An arginine on one of the target's helices was the most distinctive residue of the site, cradled in the starting model by acidic side chains of an antibody Fv. The target was a ubiquitin-like protease family profile domain-containing protein from Bradyrhizobium.

Target sequence: MADFLFLPVNDASATDLNRRGSHWSFLLVDRRVRGRLVAYHYDSVLGYNDRFAATIAERVGANLQDAPISQQRNEYDCGVFVVDGTRALVSRLAAGPQPDLNLRNLVVDRRAL

Starting Fv: VH: QVQLQQSDAELVKPGASVKISCKASGYDFTLYHMHWVKQKPEQGLEWIGYIKPRDGDTKYNEKFKGKATLTADKSSSTAYMQLNSLTSEDSAVYFCKMGPPGYWGQGTTLTVSS VL: DIVMTQSQKFMSTSLGNRVSVTCKASQNIHIVLAWFQQKPGQSPKTLIYSASKRFSGVPDRFTGSGSGTDFTLTINNVQSEDLAEYFCQQYRADPETFGGGTKLEIK

Predicted complex (target, then binder):
Amino acid sequence: MADFLFLPVNDASATDLNRRGSHWSFLLVDRRVRGRLVAYHYDSVLGYNDRFAATIAERVGANLQDAPISQQRNEYDCGVFVVDGTRALVSRLAAGPQPDLNLRNLVVDRRAL
Amino acid sequence: QVQLQQSDAELVKPGASVKISCKASGYDFTLYHMHWVKQKPEQGLEWIGYIKPRDGDTKYNEKFKGKATLTADKSSSTAYMQLNSLTSEDSAVYFCKMGPPGYWGQGTTLTVSS
Amino acid sequence: DIVMTQSQKFMSTSLGNRVSVTCKASQNIHIVLAWFQQKPGQSPKTLIYSASKRFSGVPDRFTGSGSGTDFTLTINNVQSEDLAEYFCQQYRADPETFGGGTKLEIK
């Protein structure tokens, strides 16, 4: 079982299939300590997906925490933050056992997508 | 910077309808939900519902279904709440609030008097 | 509905002191909680969201803590302008609900 799990978070309705999600964020679930799972929520519009992140954290048995990430200024860049944020964290996880989970200074590059 | 400017106080008769506006400025109106909250002096704060300005999706507290109707106009960055079939129980201060994290409007006092 | 309980309706303190306002949720809301300040005659102002994150412009003497069902707003080095009523709110589930409020008086 992998030590870290990346889960997407979306505000879509599970009961109304005509209501698509309008905002994406993600969780990094740290499973290194069994029985004490932590889900770090990275949301480029802080607070927006808190309740959806809480639902996923509950289902996976993790304690939800908010994690710092740079903030988007428009309605459409959330996917760029998810991709670039995930890439940064994967790179840091690959580099060593004590990864820096702080994305406050994340620079997103729409052209690199 | 961010400002939520609500329409002026209203004095109306029972049975009437009223439409309260909330004009947003200083941020992208479509980034956050717009919530509406009722405050009565002795009864505290009650959540009415929210609207997603991006697509018009709404959620209501069941207590306010049929009483309140929430709409938004993206072109003017303005959210609206219509209250129908007014009674004295609807007399309160009504706030708009952008979603968490969020700024609050200044409030609109509604007085329903016979 | 999730009931939010602020057991202390009134609190009194002196300038420079530390005060803690508590809030209890009737079920697990994780960190999906906000704190608001309402001064007499004014609209509420957001202090804290996600249980512990300070909103823009909020002094660092305001801190939020807790998760699950038990939450605390701590005001360090209380100032005269902190005379207000303080509310918690859960936004975990519909309908969103508020605590009954705690009025802070400064001696």

All structures and outcomes were computed, and none was confirmed by experiment. Numbering runs sequentially along each chain, and binder residues are labelled heavy-chain or light-chain.

Trial 1 made light-chain R92H + A93G. The arginine had touched target A54, hydrogen-bonded to T55 and salt-bridged E58; the alanine had grazed R51. Predicted binding fell sharply. The histidine kept only A54, and light-chain D94 lost its bridge to target R51, suggesting that charge pairing along this helix mattered.

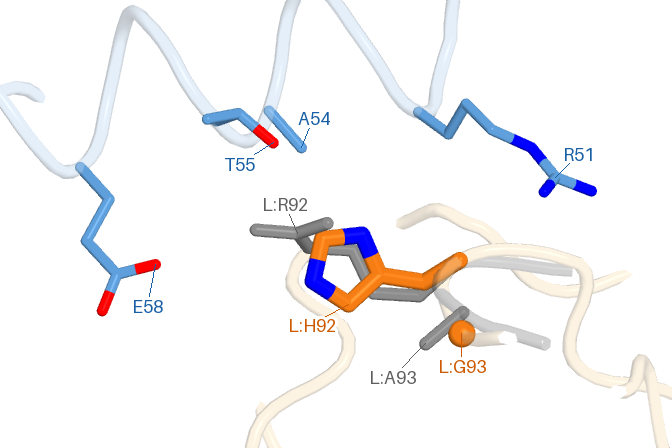
Light-chain R92H + A93G, with old side chains gray, new ones orange, and target R51, A54, T55 and E58 blue. These views use one predicted model apiece and draw its polar contacts as dashes; the description keeps to bonds found in a majority of the models.

Trial 2 made heavy-chain Y32T + D57T, replacing a ring against target V45 and a salt bridge to R19. The pair was expected to strengthen the complex and became the current lead. Heavy-chain T32 met target Y48, while heavy-chain T57 still touched R19. The smaller residue perhaps fitted better beside Y48, though neither mutation was tested alone.

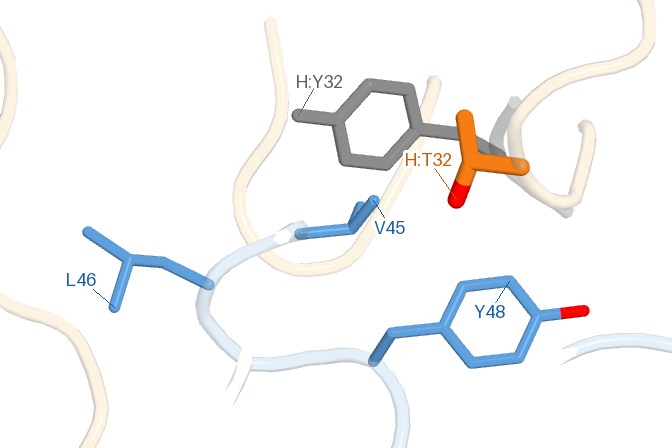
Heavy-chain Y32T beside target V45, L46 and Y48.

Trial 3 combined heavy-chain K52H + light-chain K53R. The first lysine had bonded to target D11 and S22; the second had skimmed L46, D66 and P68. Modelled binding improved, and both mutations were carried forward. The histidine hydrogen-bonded to target Y48, and the arginine lay against L46 and P68 while bridging to D66. Either could explain the gain.

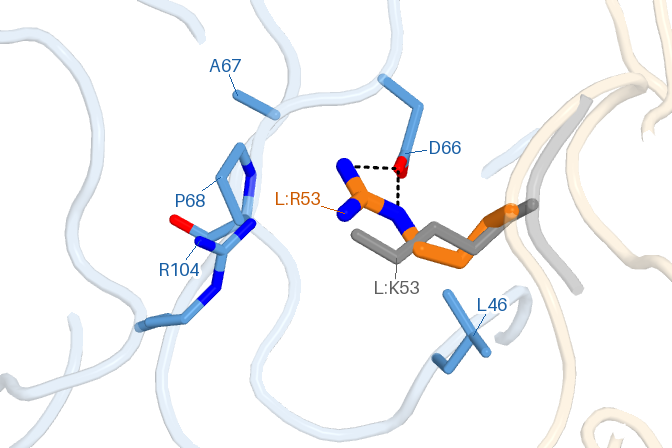
Light-chain K53R among target L46, D66 and P68.

Trial 4 tested heavy-chain P100I + light-chain R53W, replacing a proline against target G47 and the arginine paired with D66. All told, the variant was predicted to bind far more weakly. The isoleucine made only glancing contact, and the tryptophan touched target D66 and P68 without a salt bridge. Bulk probably could not replace charge.

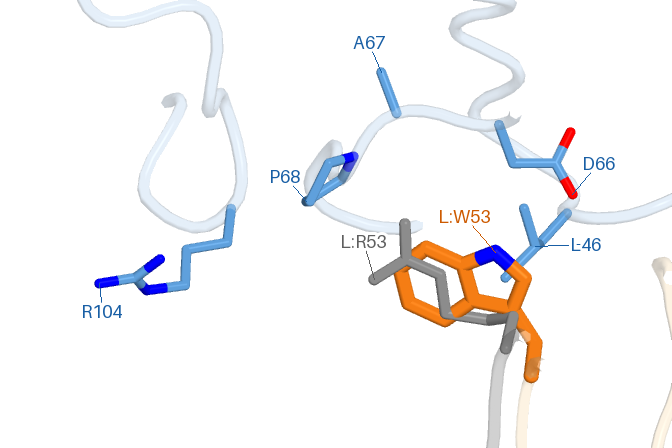
Light-chain R53W near target L46, D66 and P68.

Trial 5 introduced heavy-chain T30N + light-chain Y49V. The threonine had scarcely reached target E75, and the framework tyrosine had rested on L46. The pair appeared to improve predicted binding and joined the current lead. Valine preserved the L46 contact, while asparagine pressed against E75 and hydrogen-bonded to it, a plausible source of the gain.

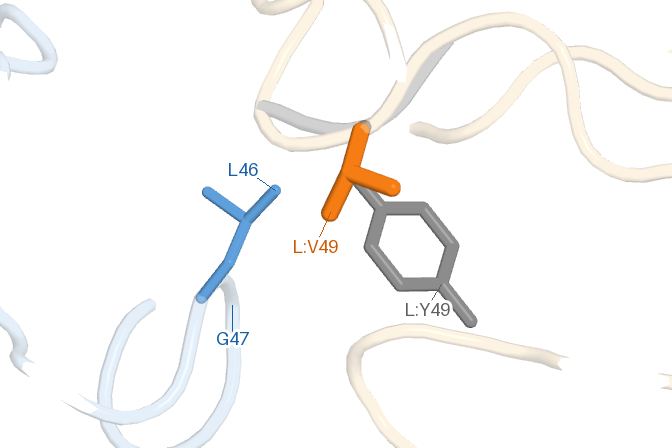
Light-chain Y49V beside target L46 and G47.

Trial 6 made light-chain Y91E + D94T. The tyrosine had held target D50 by packing and a hydrogen bond, and the aspartate had bridged to R51. Computed binding went down. Those interactions disappeared, although a backbone hydrogen bond to R51 survived. A glutamate was probably a poor neighbour for acidic D50.

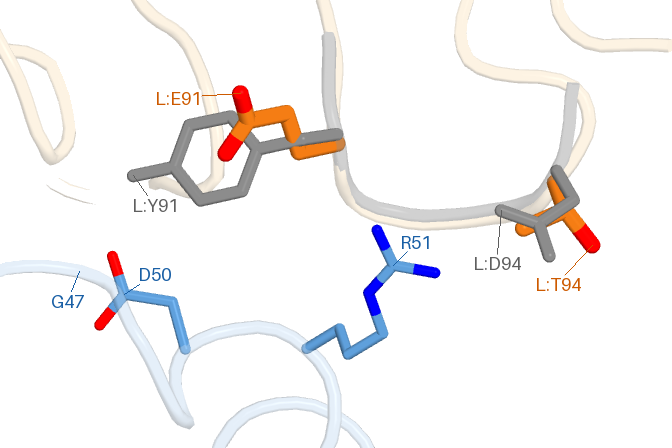
Light-chain Y91E + D94T with target G47, D50 and R51.

Trial 7 paired heavy-chain L31I + light-chain S50T. The leucine had touched target V45, Q72 and N74; the serine had hydrogen-bonded to D50 and touched D66. The mutations were expected to leave the complex about as strong, and were not kept. Isoleucine added target R73 and threonine lost the hydrogen bond, changes that were presumably minor or offsetting.

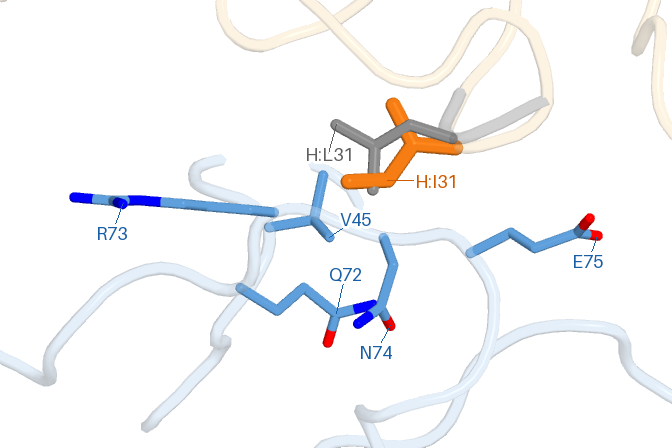
Heavy-chain L31I against target V45, Q72, R73 and N74.

Trial 8 made light-chain R53I + Y91A, replacing the partners of target D66 and D50. Predicted binding was greatly reduced. The isoleucine found no stable contact, the alanine merely brushed target R51, and the Fv shifted, losing heavy-chain contacts with N74 and E75. The original pair may have anchored its orientation.

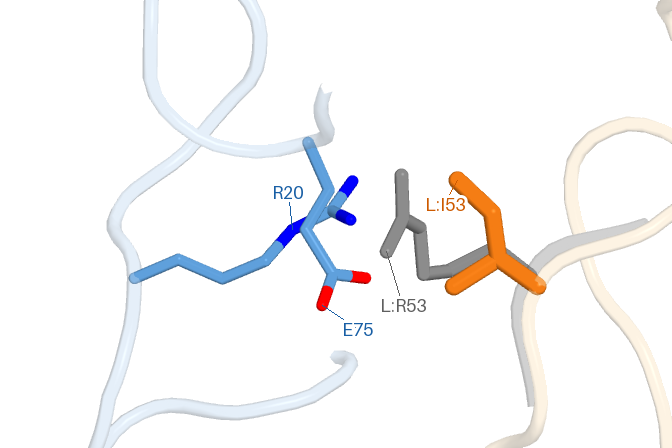
Light-chain R53I with target R20 and E75, the old binder overlaid on the new pose.

Trial 9 combined heavy-chain P100S + light-chain S50D. The proline had lain against target G47 and Y48, the serine against D50 and D66. Overall, the variant bound more weakly in the model. The new serine kept only G47, and the aspartate sat close to both target acids, where repulsion was likely.

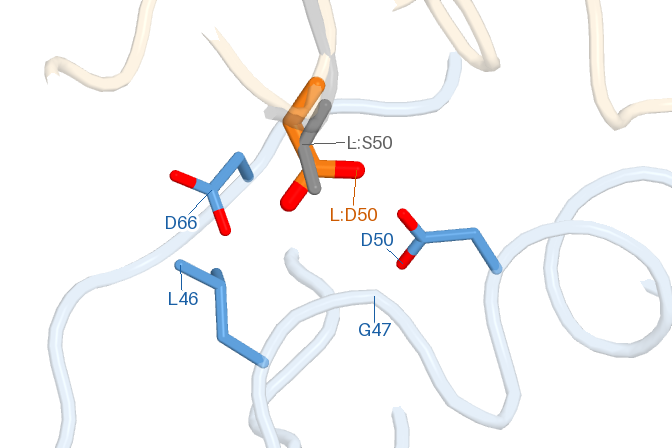
Light-chain S50D near target D50 and D66.

Trial 10 tested heavy-chain D28Q + light-chain S50H. The aspartate had touched target N74 and bonded to the E75 backbone despite their like charges; the serine had bonded to D50. The pair appeared to impair predicted binding. Glutamine retained the backbone bond and histidine bonded to target D66, but packing on N74, E75 and Y48 thinned, perhaps because larger residues disturbed the fit.

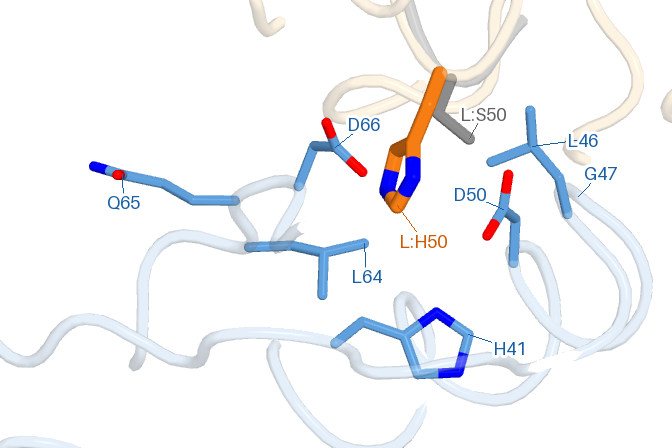
Light-chain S50H among target L46, D50 and D66.

Trial 11 introduced heavy-chain T32D + light-chain N28T. The threonine had touched target Y48, and the asparagine had skirted E58. Computed binding stayed roughly level, so the current lead stood. The aspartate touched target V45 and Y48, while the new threonine remained peripheral, suggesting some tolerance at both positions.

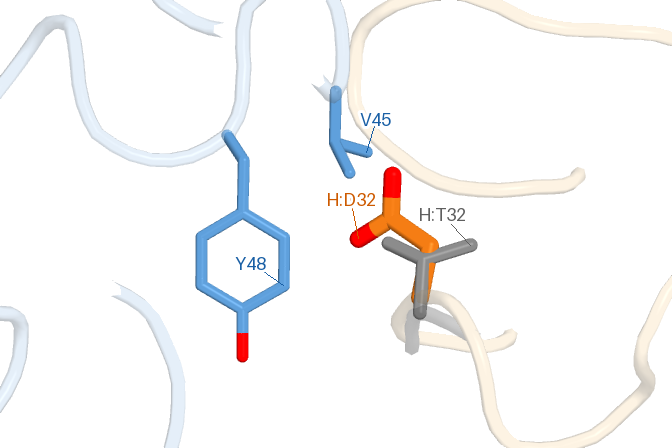
Heavy-chain T32D beside target V45 and Y48.

Trial 12 made heavy-chain L31R + light-chain V32Y. The leucine had nestled against target V45, Q72 and N74, and the valine against D50 and R51. The pair was expected to weaken the complex severely. No reliable pose emerged, so contacts could not explain the result, though crowding by larger side chains was plausible.

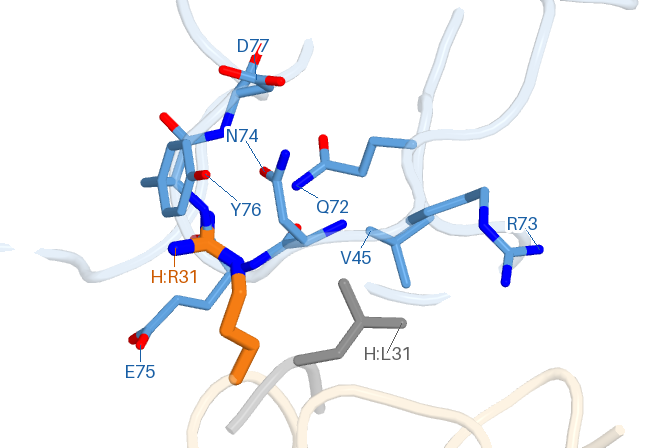
Heavy-chain L31R overlaid on the earlier pose, near target V45, Q72, N74 and E75.

Trial 13 paired heavy-chain L31T + light-chain R53K, changing that same leucine and the arginine spanning target L46, D66 and P68. Modelled binding was reduced. Threonine reached only target V45. Lysine kept L46 and the D66 bridge, but lost P68 and approached positively charged target R104. Both replacements probably covered too little surface.

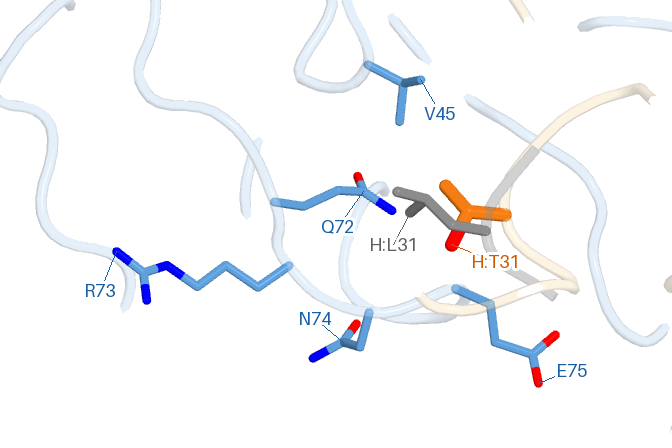
Heavy-chain L31T with target V45, Q72 and N74.

Trial 14 made heavy-chain L31E + H52Y, replacing the leucine on target V45 and the histidine bonded to Y48. On balance, the variant was predicted to bind more weakly. Both new residues hardly met the target, and neighbouring hydrogen bonds to target E75 vanished. An acid near E75, a larger ring near Y48, or both may have displaced the loops.

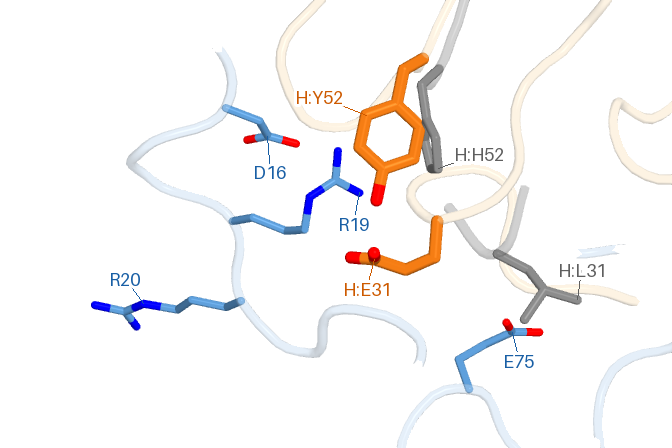
Heavy-chain L31E + H52Y with target R19, R20 and E75, the old binder overlaid on the new pose.

Trial 15 combined heavy-chain H52F + light-chain V32H, at positions that had contacted target Y48 and the D50–R51 pair, respectively. The mutations appeared to impair predicted binding greatly. The Fv could not be placed with confidence, leaving the cause uncertain. Phenylalanine could not supply the old hydrogen bond, and histidine may have been too large for the valine's space.

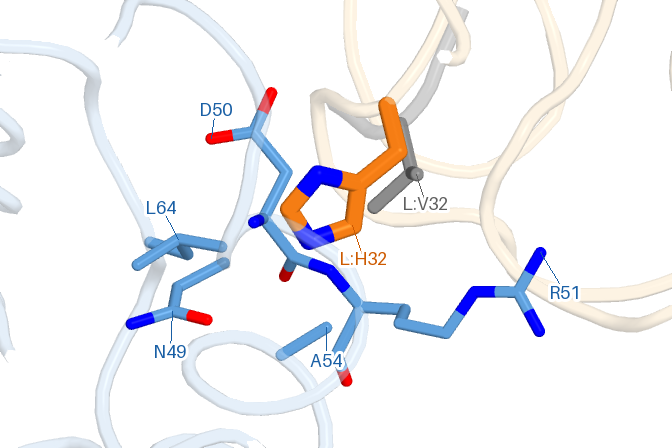
Light-chain V32H overlaid on the earlier pose, near target D50, R51 and A54.

Trial 16 tested heavy-chain H33Y + light-chain V32A. The histidine had leaned on target Y48, and the valine on D50 and R51. Predicted binding stayed about the same, and neither mutation was kept. Tyrosine maintained the Y48 contact. Alanine scarcely reached target D50, but light-chain I31 now touched it, possibly compensating.

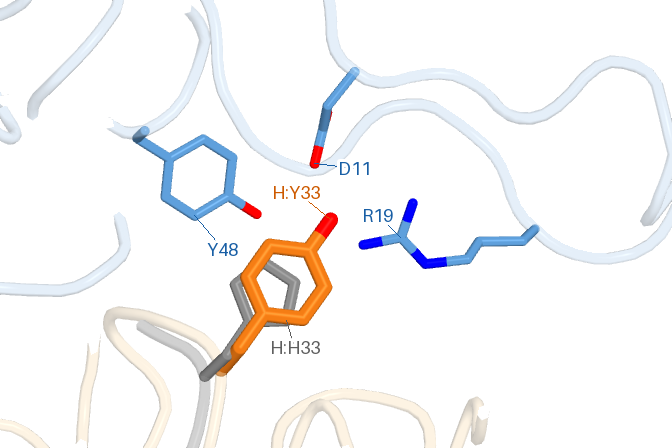
Heavy-chain H33Y near target D11, R19 and Y48.

The best design was therefore that of trial 5, carrying heavy-chain T30N + Y32T + K52H + D57T and light-chain Y49V + K53R. It was predicted to bind far better than the start, with a confidently modelled interface.

Final Fv: VH: QVQLQQSDAELVKPGASVKISCKASGYDFNLTHMHWVKQKPEQGLEWIGYIHPRDGTTKYNEKFKGKATLTADKSSSTAYMQLNSLTSEDSAVYFCKMGPPGYWGQGTTLTVSS VL: DIVMTQSQKFMSTSLGNRVSVTCKASQNIHIVLAWFQQKPGQSPKTLIVSASRRFSGVPDRFTGSGSGTDFTLTINNVQSEDLAEYFCQQYRADPETFGGGTKLEIK

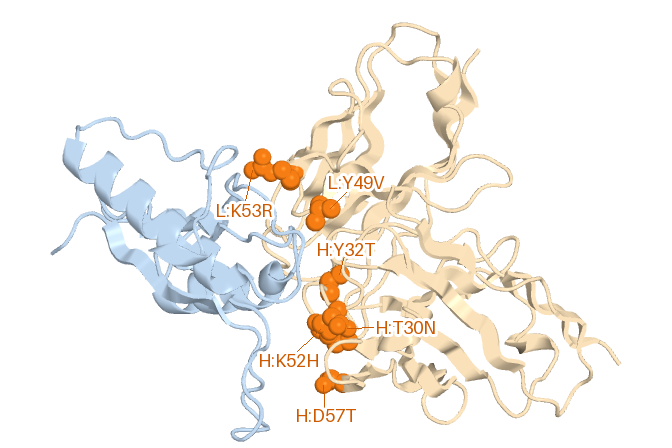
The final complex, with the target pale blue, the binder pale orange and the mutated side chains as orange spheres.

Because mutations came in pairs, individual preferences remained inferences. The predictions favored complementary charges: light-chain D94 and E96 around target R51, light-chain R92 against target E58, and light-chain R53 bridging target D66 while covering L46 and P68. They also favored light-chain Y91 on target D50, a hydrogen-bonding histidine at heavy-chain 52 beside target Y48, and proline at heavy-chain 100. Target E75 suited hydrogen-bond donors such as heavy-chain N30 and R54, with leucine or isoleucine at heavy-chain 31 against target V45.

Small side chains were preferred at light-chain 32 and 50. The predictions disfavored designs that put rings at those positions, made heavy-chain 31 polar or charged, added acids beside target D50 and D66, or gave up the light-chain salt bridges.